# A minibinder for a metagenomic deaminase-domain protein

The binder covers a surface where helices, a strand and loops meet, with hydrophobic side chains and exposed backbone bordered by charged residues. This surface belongs to a CMP/dCMP-type deaminase domain-containing protein from metagenomes. All structures and binding outcomes here are computed, not measured.

Target sequence: MSLFNNDDNSSNEEFFMKKACHLANENVLLGGGPFGCIITDNNDFIIGEGSNLVTLKNDPTLHAEIVAIRDACKKLKTFNLSGSTLYTSCEPCPMCLSAIYWARIDKVFYGNTRGDAKAIGFDDDFIYEEIGKKLDERKLQMVQVCENSAKKSFKLWCEKENKIKY

Starting binder: MDWDSPEGRRLQLDAERYARRLAKAVKERGDDPDERRRLARSVLSLLRFLDEVGLHARNPELRRRLARAAERLGREAERRGLEELMR

Predicted complex (target, then binder):
Amino acid sequence: MSLFNNDDNSSNEEFFMKKACHLANENVLLGGGPFGCIITDNNDFIIGEGSNLVTLKNDPTLHAEIVAIRDACKKLKTFNLSGSTLYTSCEPCPMCLSAIYWARIDKVFYGNTRGDAKAIGFDDDFIYEEIGKKLDERKLQMVQVCENSAKKSFKLWCEKENKIKY
Amino acid sequence: MDWDSPEGRRLQLDAERYARRLAKAVKERGDDPDERRRLARSVLSLLRFLDEVGLHARNPELRRRLARAAERLGREAERRGLEELMR
């Protein structure tokens, strides 16, 4: 049970959100994007932190949420963050939302909206539109090749007896 | 952040309460192999934050309270040998 419950008239969610926002502010001063993220466990203890490292590390996947998920998983030596809550300074983009689902995170709090991010030049409308289209209608060309070769790994997986499912 | 504003003072009080709760958890569960990594990560996060606040916040009473909270948390982590997991 959280020690923040009603005793000191303070919200745990507010504290963690303000901490995520602080990370975002500091990251701008360091030359990165204006995004910060905190992950807590079921006991409301911080298990992961992240800021946007895209330009600082030349990696387009290193959004604050991805960095925080990777931090938590590396430190806890797990790929499963069930029971956790993610606090992010801005509504996750489709990439980060998908990563949050794969990590099994139970709940997300966010500050700025998708529209707020769009207004300052971080626009993910194109990605949302593209995901909703059939494969042959997207601007990104995707071509299926080597179906028989590709199926081999799935056959090996299905035949494996003591695999780690995820 | 204006650490001396009402919002900044609230955040400092919240951080103190979190530090006390975390120190208690470290004392009670810091030897549990299933908890050590999680607790160590939390201690690292909070000690860094408290150090930053201590560099900028000016209220003398709050500064003393946060310094004591950080010192207690660090000592509990040391007693449980969490320092290597905090790297």

## L11M

Problem: What happens when Leu11, in the binder's first helix, becomes methionine?

Solution: The modelled interaction gets much stronger, and the mutation is kept. Met11 retains leucine's contacts with target Phe15 and Lys18 and adds Lys19, probably thanks to its longer, more flexible chain.

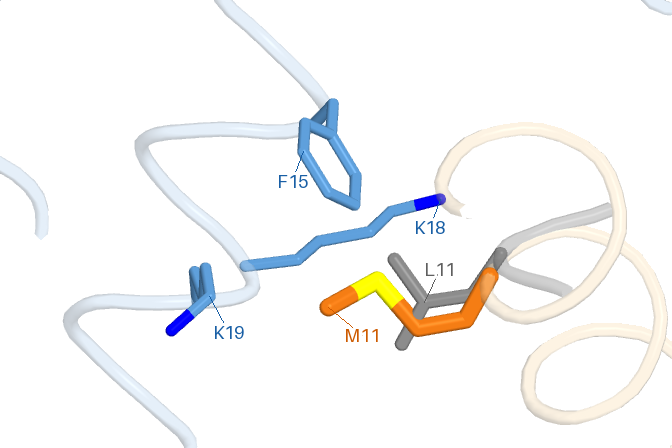
L11M is shown with the old side chain in gray, the new in orange, and target Phe15, Lys18 and Lys19 in blue. In every panel, a dashed line is a polar contact in that particular model; only those that persist from model to model count as bonds in the text.

## A25I

Problem: How does isoleucine fare in place of first-helix Ala25?

Solution: It comes out far behind in the prediction, so alanine stays. Both residues touch target Phe45, but the added bulk may shift the helix: binder Arg21 loses hydrogen bonds to the backbone of target Asn43 and Asp44, although other contacts form.

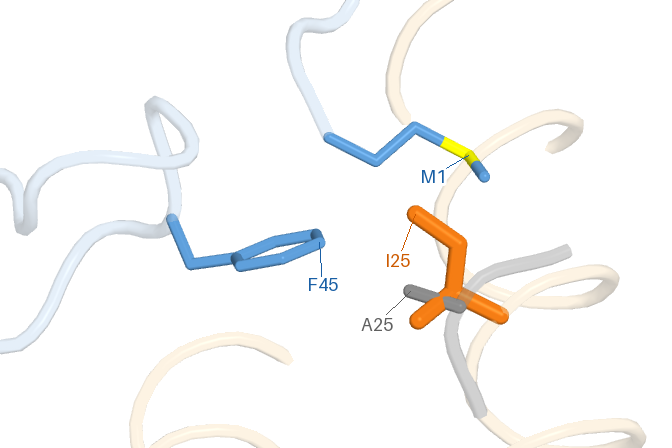
A25I is shown with target Met1 and Phe45.

## R37Q

Problem: What follows from replacing Arg37, in the binder's second helix, with neutral glutamine?

Solution: The predicted effect is negative, and arginine remains. Glutamine still meets target Leu76 but loses Lys77. That packing may be worth more than relief from neighboring positive charges.

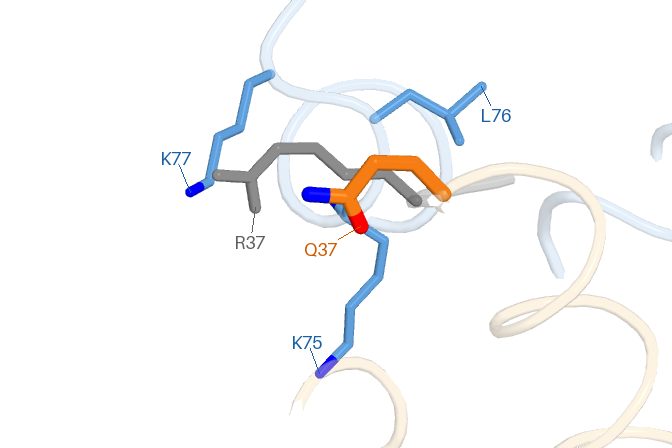
R37Q appears beside target Lys75, Leu76 and Lys77.

## R87L

Problem: What does leucine do in place of the binder's C-terminal Arg87?

Solution: Predicted binding is essentially unchanged, and the mutation is not adopted. Either residue only grazes target Lys75, suggesting that this loop position contributes little.

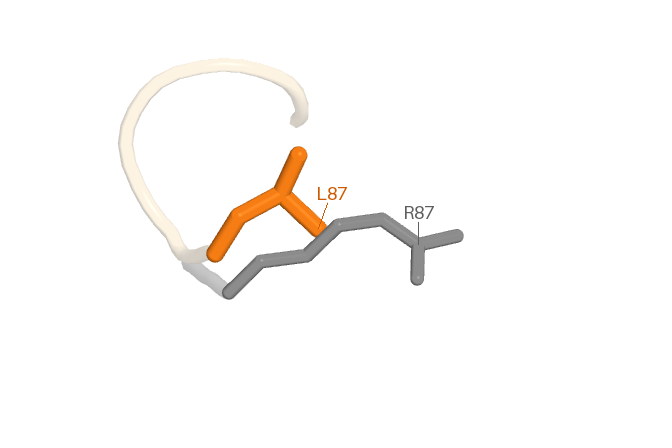
R87L is shown with no target residue close enough to draw.

## L46M

Problem: How does methionine compare with Leu46 in the binder's second helix?

Solution: The candidate is a better predicted binder and becomes the best design so far. Leucine has no consistent target contact, whereas methionine reaches target Phe15, plausibly extending the hydrophobic interface. Binder Leu39 and Ser42 also gain contact with target Phe45, while binder Tyr18 loses it.

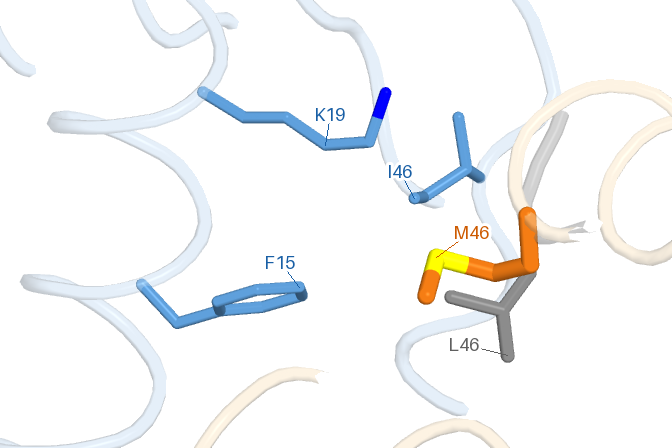
L46M is shown with target Phe15, Lys19 and Ile46.

## S45T

Problem: What comes of turning second-helix Ser45 into threonine?

Solution: The mutation is predicted to diminish binding and is dropped. Threonine still rests against target Ile46 but lacks serine's hydrogen bonds to target Lys19 and Glu49. Its extra methyl group may turn the hydroxyl away.

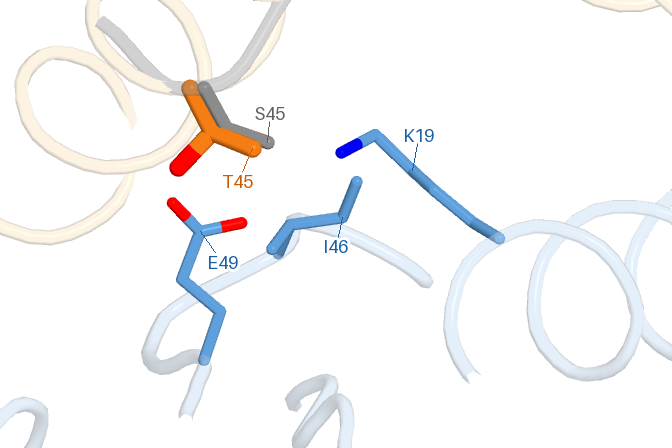
S45T appears with target Lys19, Ile46 and Glu49.

## S42Y

Problem: What happens when second-helix Ser42 becomes tyrosine?

Solution: The candidate is a far poorer predicted binder, so serine stays. Ser42 nestles against target Phe45 and Ile46, hydrogen-bonding to the latter's backbone through both its own backbone and its hydroxyl. The tyrosine variant cannot be placed reliably, perhaps because this close approach leaves no room for a ring.

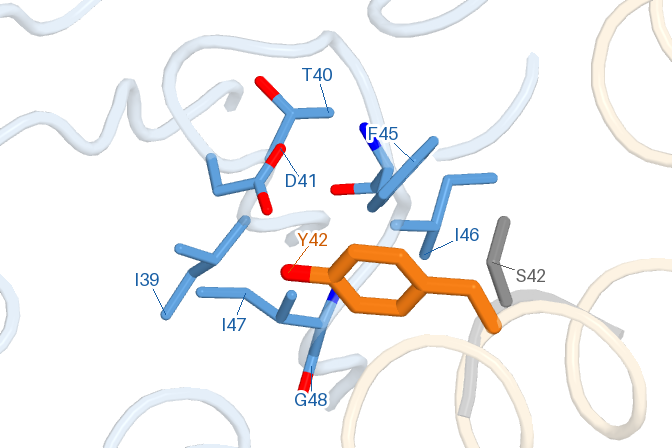
S42Y is overlaid on the earlier design's pose, near target residues including Phe45, Ile46 and Ile47.

## A15E

Problem: How does glutamate fare in place of first-helix Ala15?

Solution: The modelled interaction gets much weaker, and alanine is retained. Glutamate keeps the contact with target Phe15 and adds a salt bridge to target Lys19, but binder Met11 loses its packing against both, and against Lys18. A larger, charged residue seems to disrupt this nonpolar cluster.

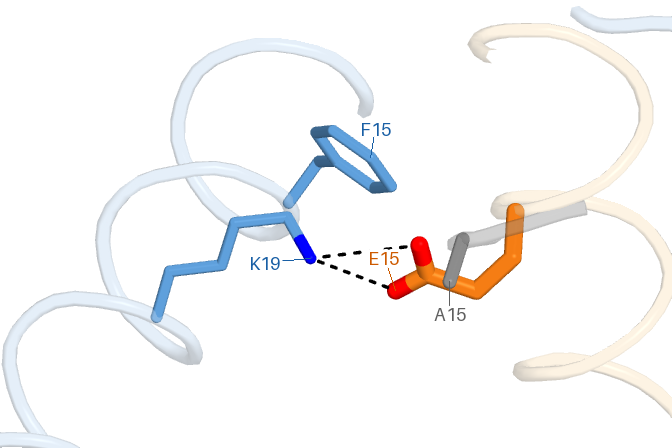
A15E is shown beside target Phe15 and Lys19.

## R37Q alongside L46M

Problem: What does R37Q do now that the binder carries Met46?

Solution: It again comes out behind in the prediction and is set aside. Arginine lies against target Leu76 and Lys77, while glutamine merely brushes them and Lys75. Lost packing remains the likely cost.

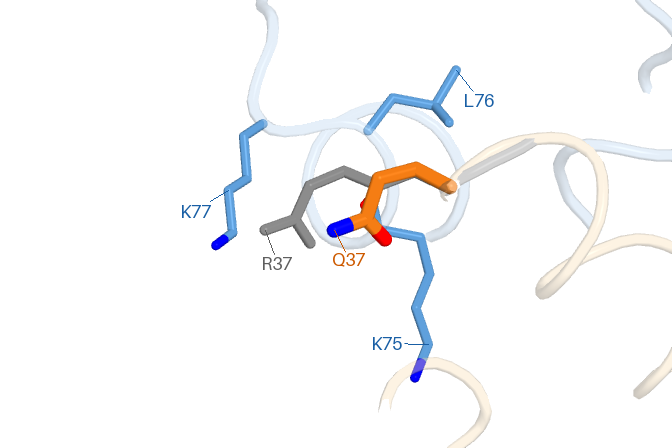
R37Q is drawn with target Lys75, Leu76 and Lys77.

## Y18L

Problem: What results from exchanging first-helix Tyr18 for leucine?

Solution: The prediction is about level, and tyrosine stays. Leucine keeps target Phe15 and Phe16 but gives up packing with target Leu3, Phe4 and Ile46, plus hydrogen bonds to the backbone of Asp44 and Ile46. These losses do not explain a tie, though new contacts from binder Arg17 and Arg21 may compensate.

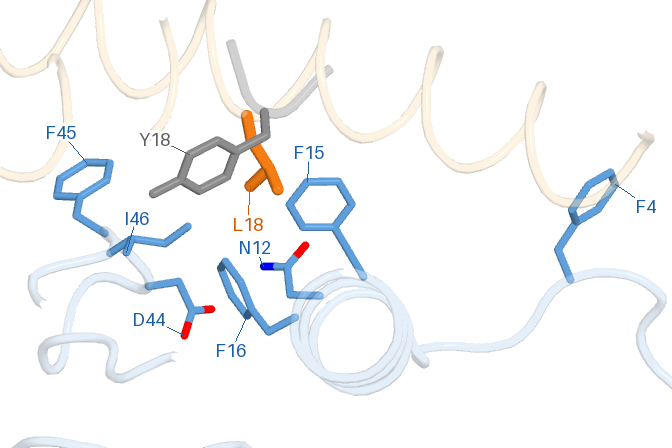
Y18L appears among target residues including Phe4, Phe15, Phe16, Asp44 and Ile46.

## L22I

Problem: How does isoleucine compare with its isomer, first-helix Leu22?

Solution: The predicted effect is negative, so leucine remains. Leucine only skims target Leu3 and Phe45, and isoleucine actually meets Phe45 more fully. The cost may lie elsewhere, since binder Ser45 loses its hydrogen bond to target Lys19.

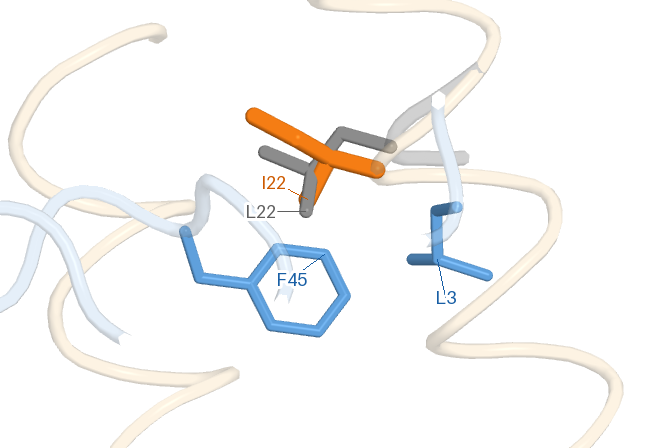
L22I is shown with target Leu3 and Phe45.

## L22M

Problem: What if binder Leu22 becomes methionine?

Solution: This candidate falls far behind in the prediction and is discarded. Leucine's light contacts with target Leu3 and Phe45 disappear, and binder Met46 loses target Phe15. Both replacements disturb contacts elsewhere, suggesting that Leu22 helps position the binder's helices.

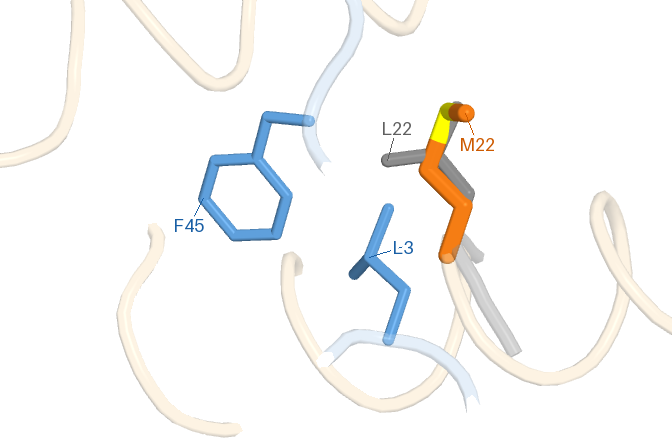
L22M is drawn with target Leu3 and Phe45.

## A25G

Problem: What follows from trimming binder Ala25 to glycine?

Solution: The modelled interaction weakens, and alanine stays. Without the methyl group, this position loses target Phe45, as does binder Ser42, and glycine may also loosen the helix. Taken with A25I, this suggests a space suited to alanine's size.

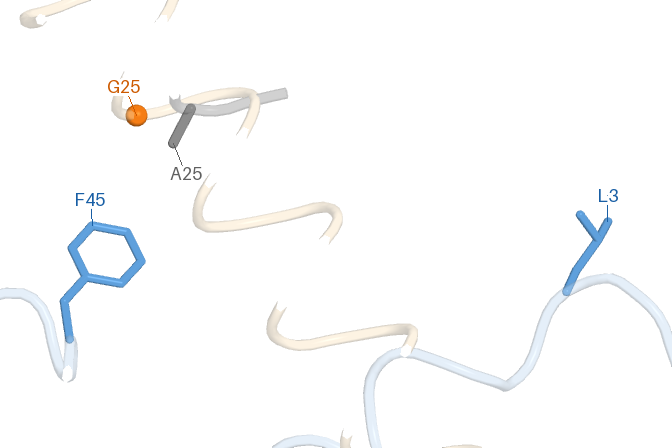
A25G appears near target Leu3 and Phe45.

## R21Y

Problem: How does tyrosine fare in place of first-helix Arg21?

Solution: It is predicted to diminish binding sharply and is rejected. Arginine hydrogen-bonds to the backbone of target Leu3 and leans on target Phe4. A rigid ring may be unable to do the same, but the variant has no dependable modelled pose to confirm this.

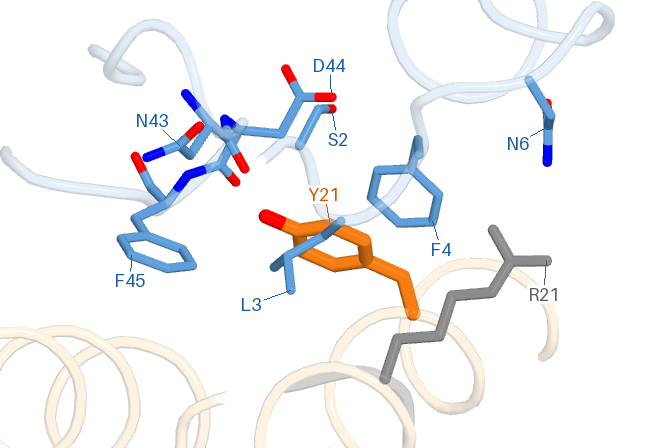
R21Y is overlaid on the earlier design's pose, near target residues including Leu3, Phe4, Asn43 and Asp44.

## E35V

Problem: What does valine do in place of Glu35, in a binder loop?

Solution: It is predicted to boost binding and is carried forward. Glutamate makes only glancing contact with target Asn43 and Phe45, and valine makes no lasting contact, so the interface does not explain the gain. Removing a negative charge near an acidic target loop is one possibility.

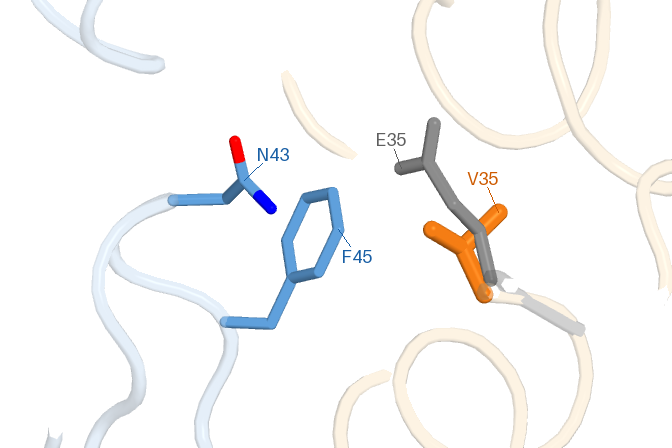
E35V is shown with target Asn43 and Phe45.

## R29V

Problem: What happens when first-helix Arg29 becomes valine?

Solution: Predicted binding holds about steady, and the mutation is left out. Arginine's faint contacts with target Asn43 and Phe45 vanish, apparently at little cost, while binder Arg37 gains a hydrogen bond to the backbone of target Leu76.

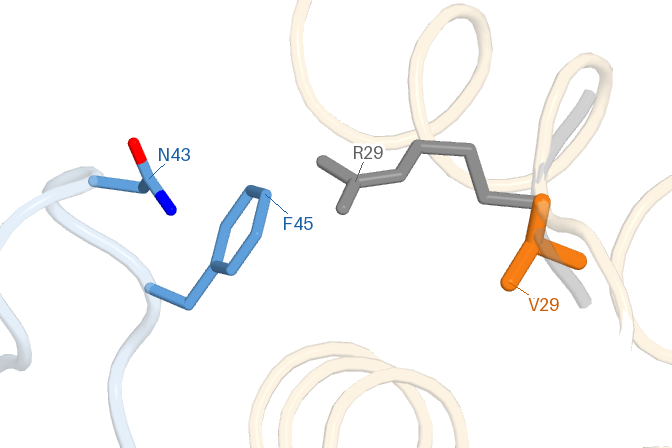
R29V appears with target Asn43 and Phe45.

## L11M, L46M and E35V together

The best design overall carries these three mutations and is a far better predicted binder than the starting design, with a confidently modelled interface.

Final binder: MDWDSPEGRRMQLDAERYARRLAKAVKERGDDPDVRRRLARSVLSMLRFLDEVGLHARNPELRRRLARAAERLGREAERRGLEELMR

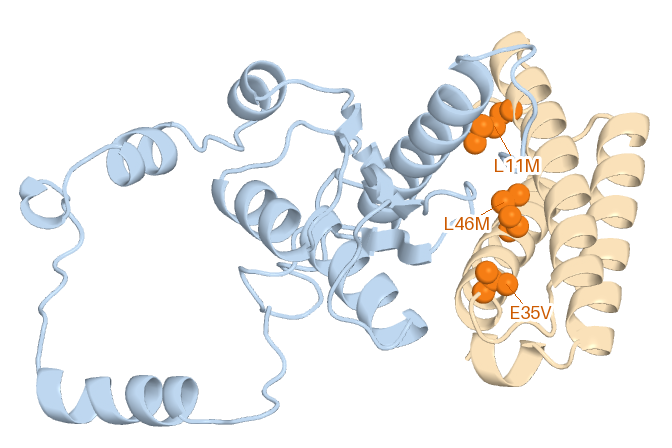
The whole final complex shows the target in pale blue and the binder in pale orange, with the side chains changed by L11M, E35V and L46M as orange spheres.

## What this target wants from a binder

The predictions favor nonpolar cover around target Phe15, with flexible methionines at binder positions 11 and 46 and a small alanine at 15. Near target Phe45, they favor alanine at binder position 25, leucine at 22 and, for unclear reasons, valine over glutamate at 35.

Among polar residues, they favor small serines at binder positions 42 and 45, which hydrogen-bond to the target's Ile46 backbone and to its Lys19 and Glu49, respectively. Long arginines suit binder positions 21 and 37. Binder Arg41 forms modelled salt bridges with target Glu49 and Asp71 but is untested, and binder Tyr18 makes broad contact, though leucine does about as well.

The predictions argue against a bulky ring at binder positions 21 or 42, glutamate at 15, isoleucine or glycine at 25, and glutamine at 37. Even conservative swaps at binder positions 22 and 45 weaken the modelled interaction.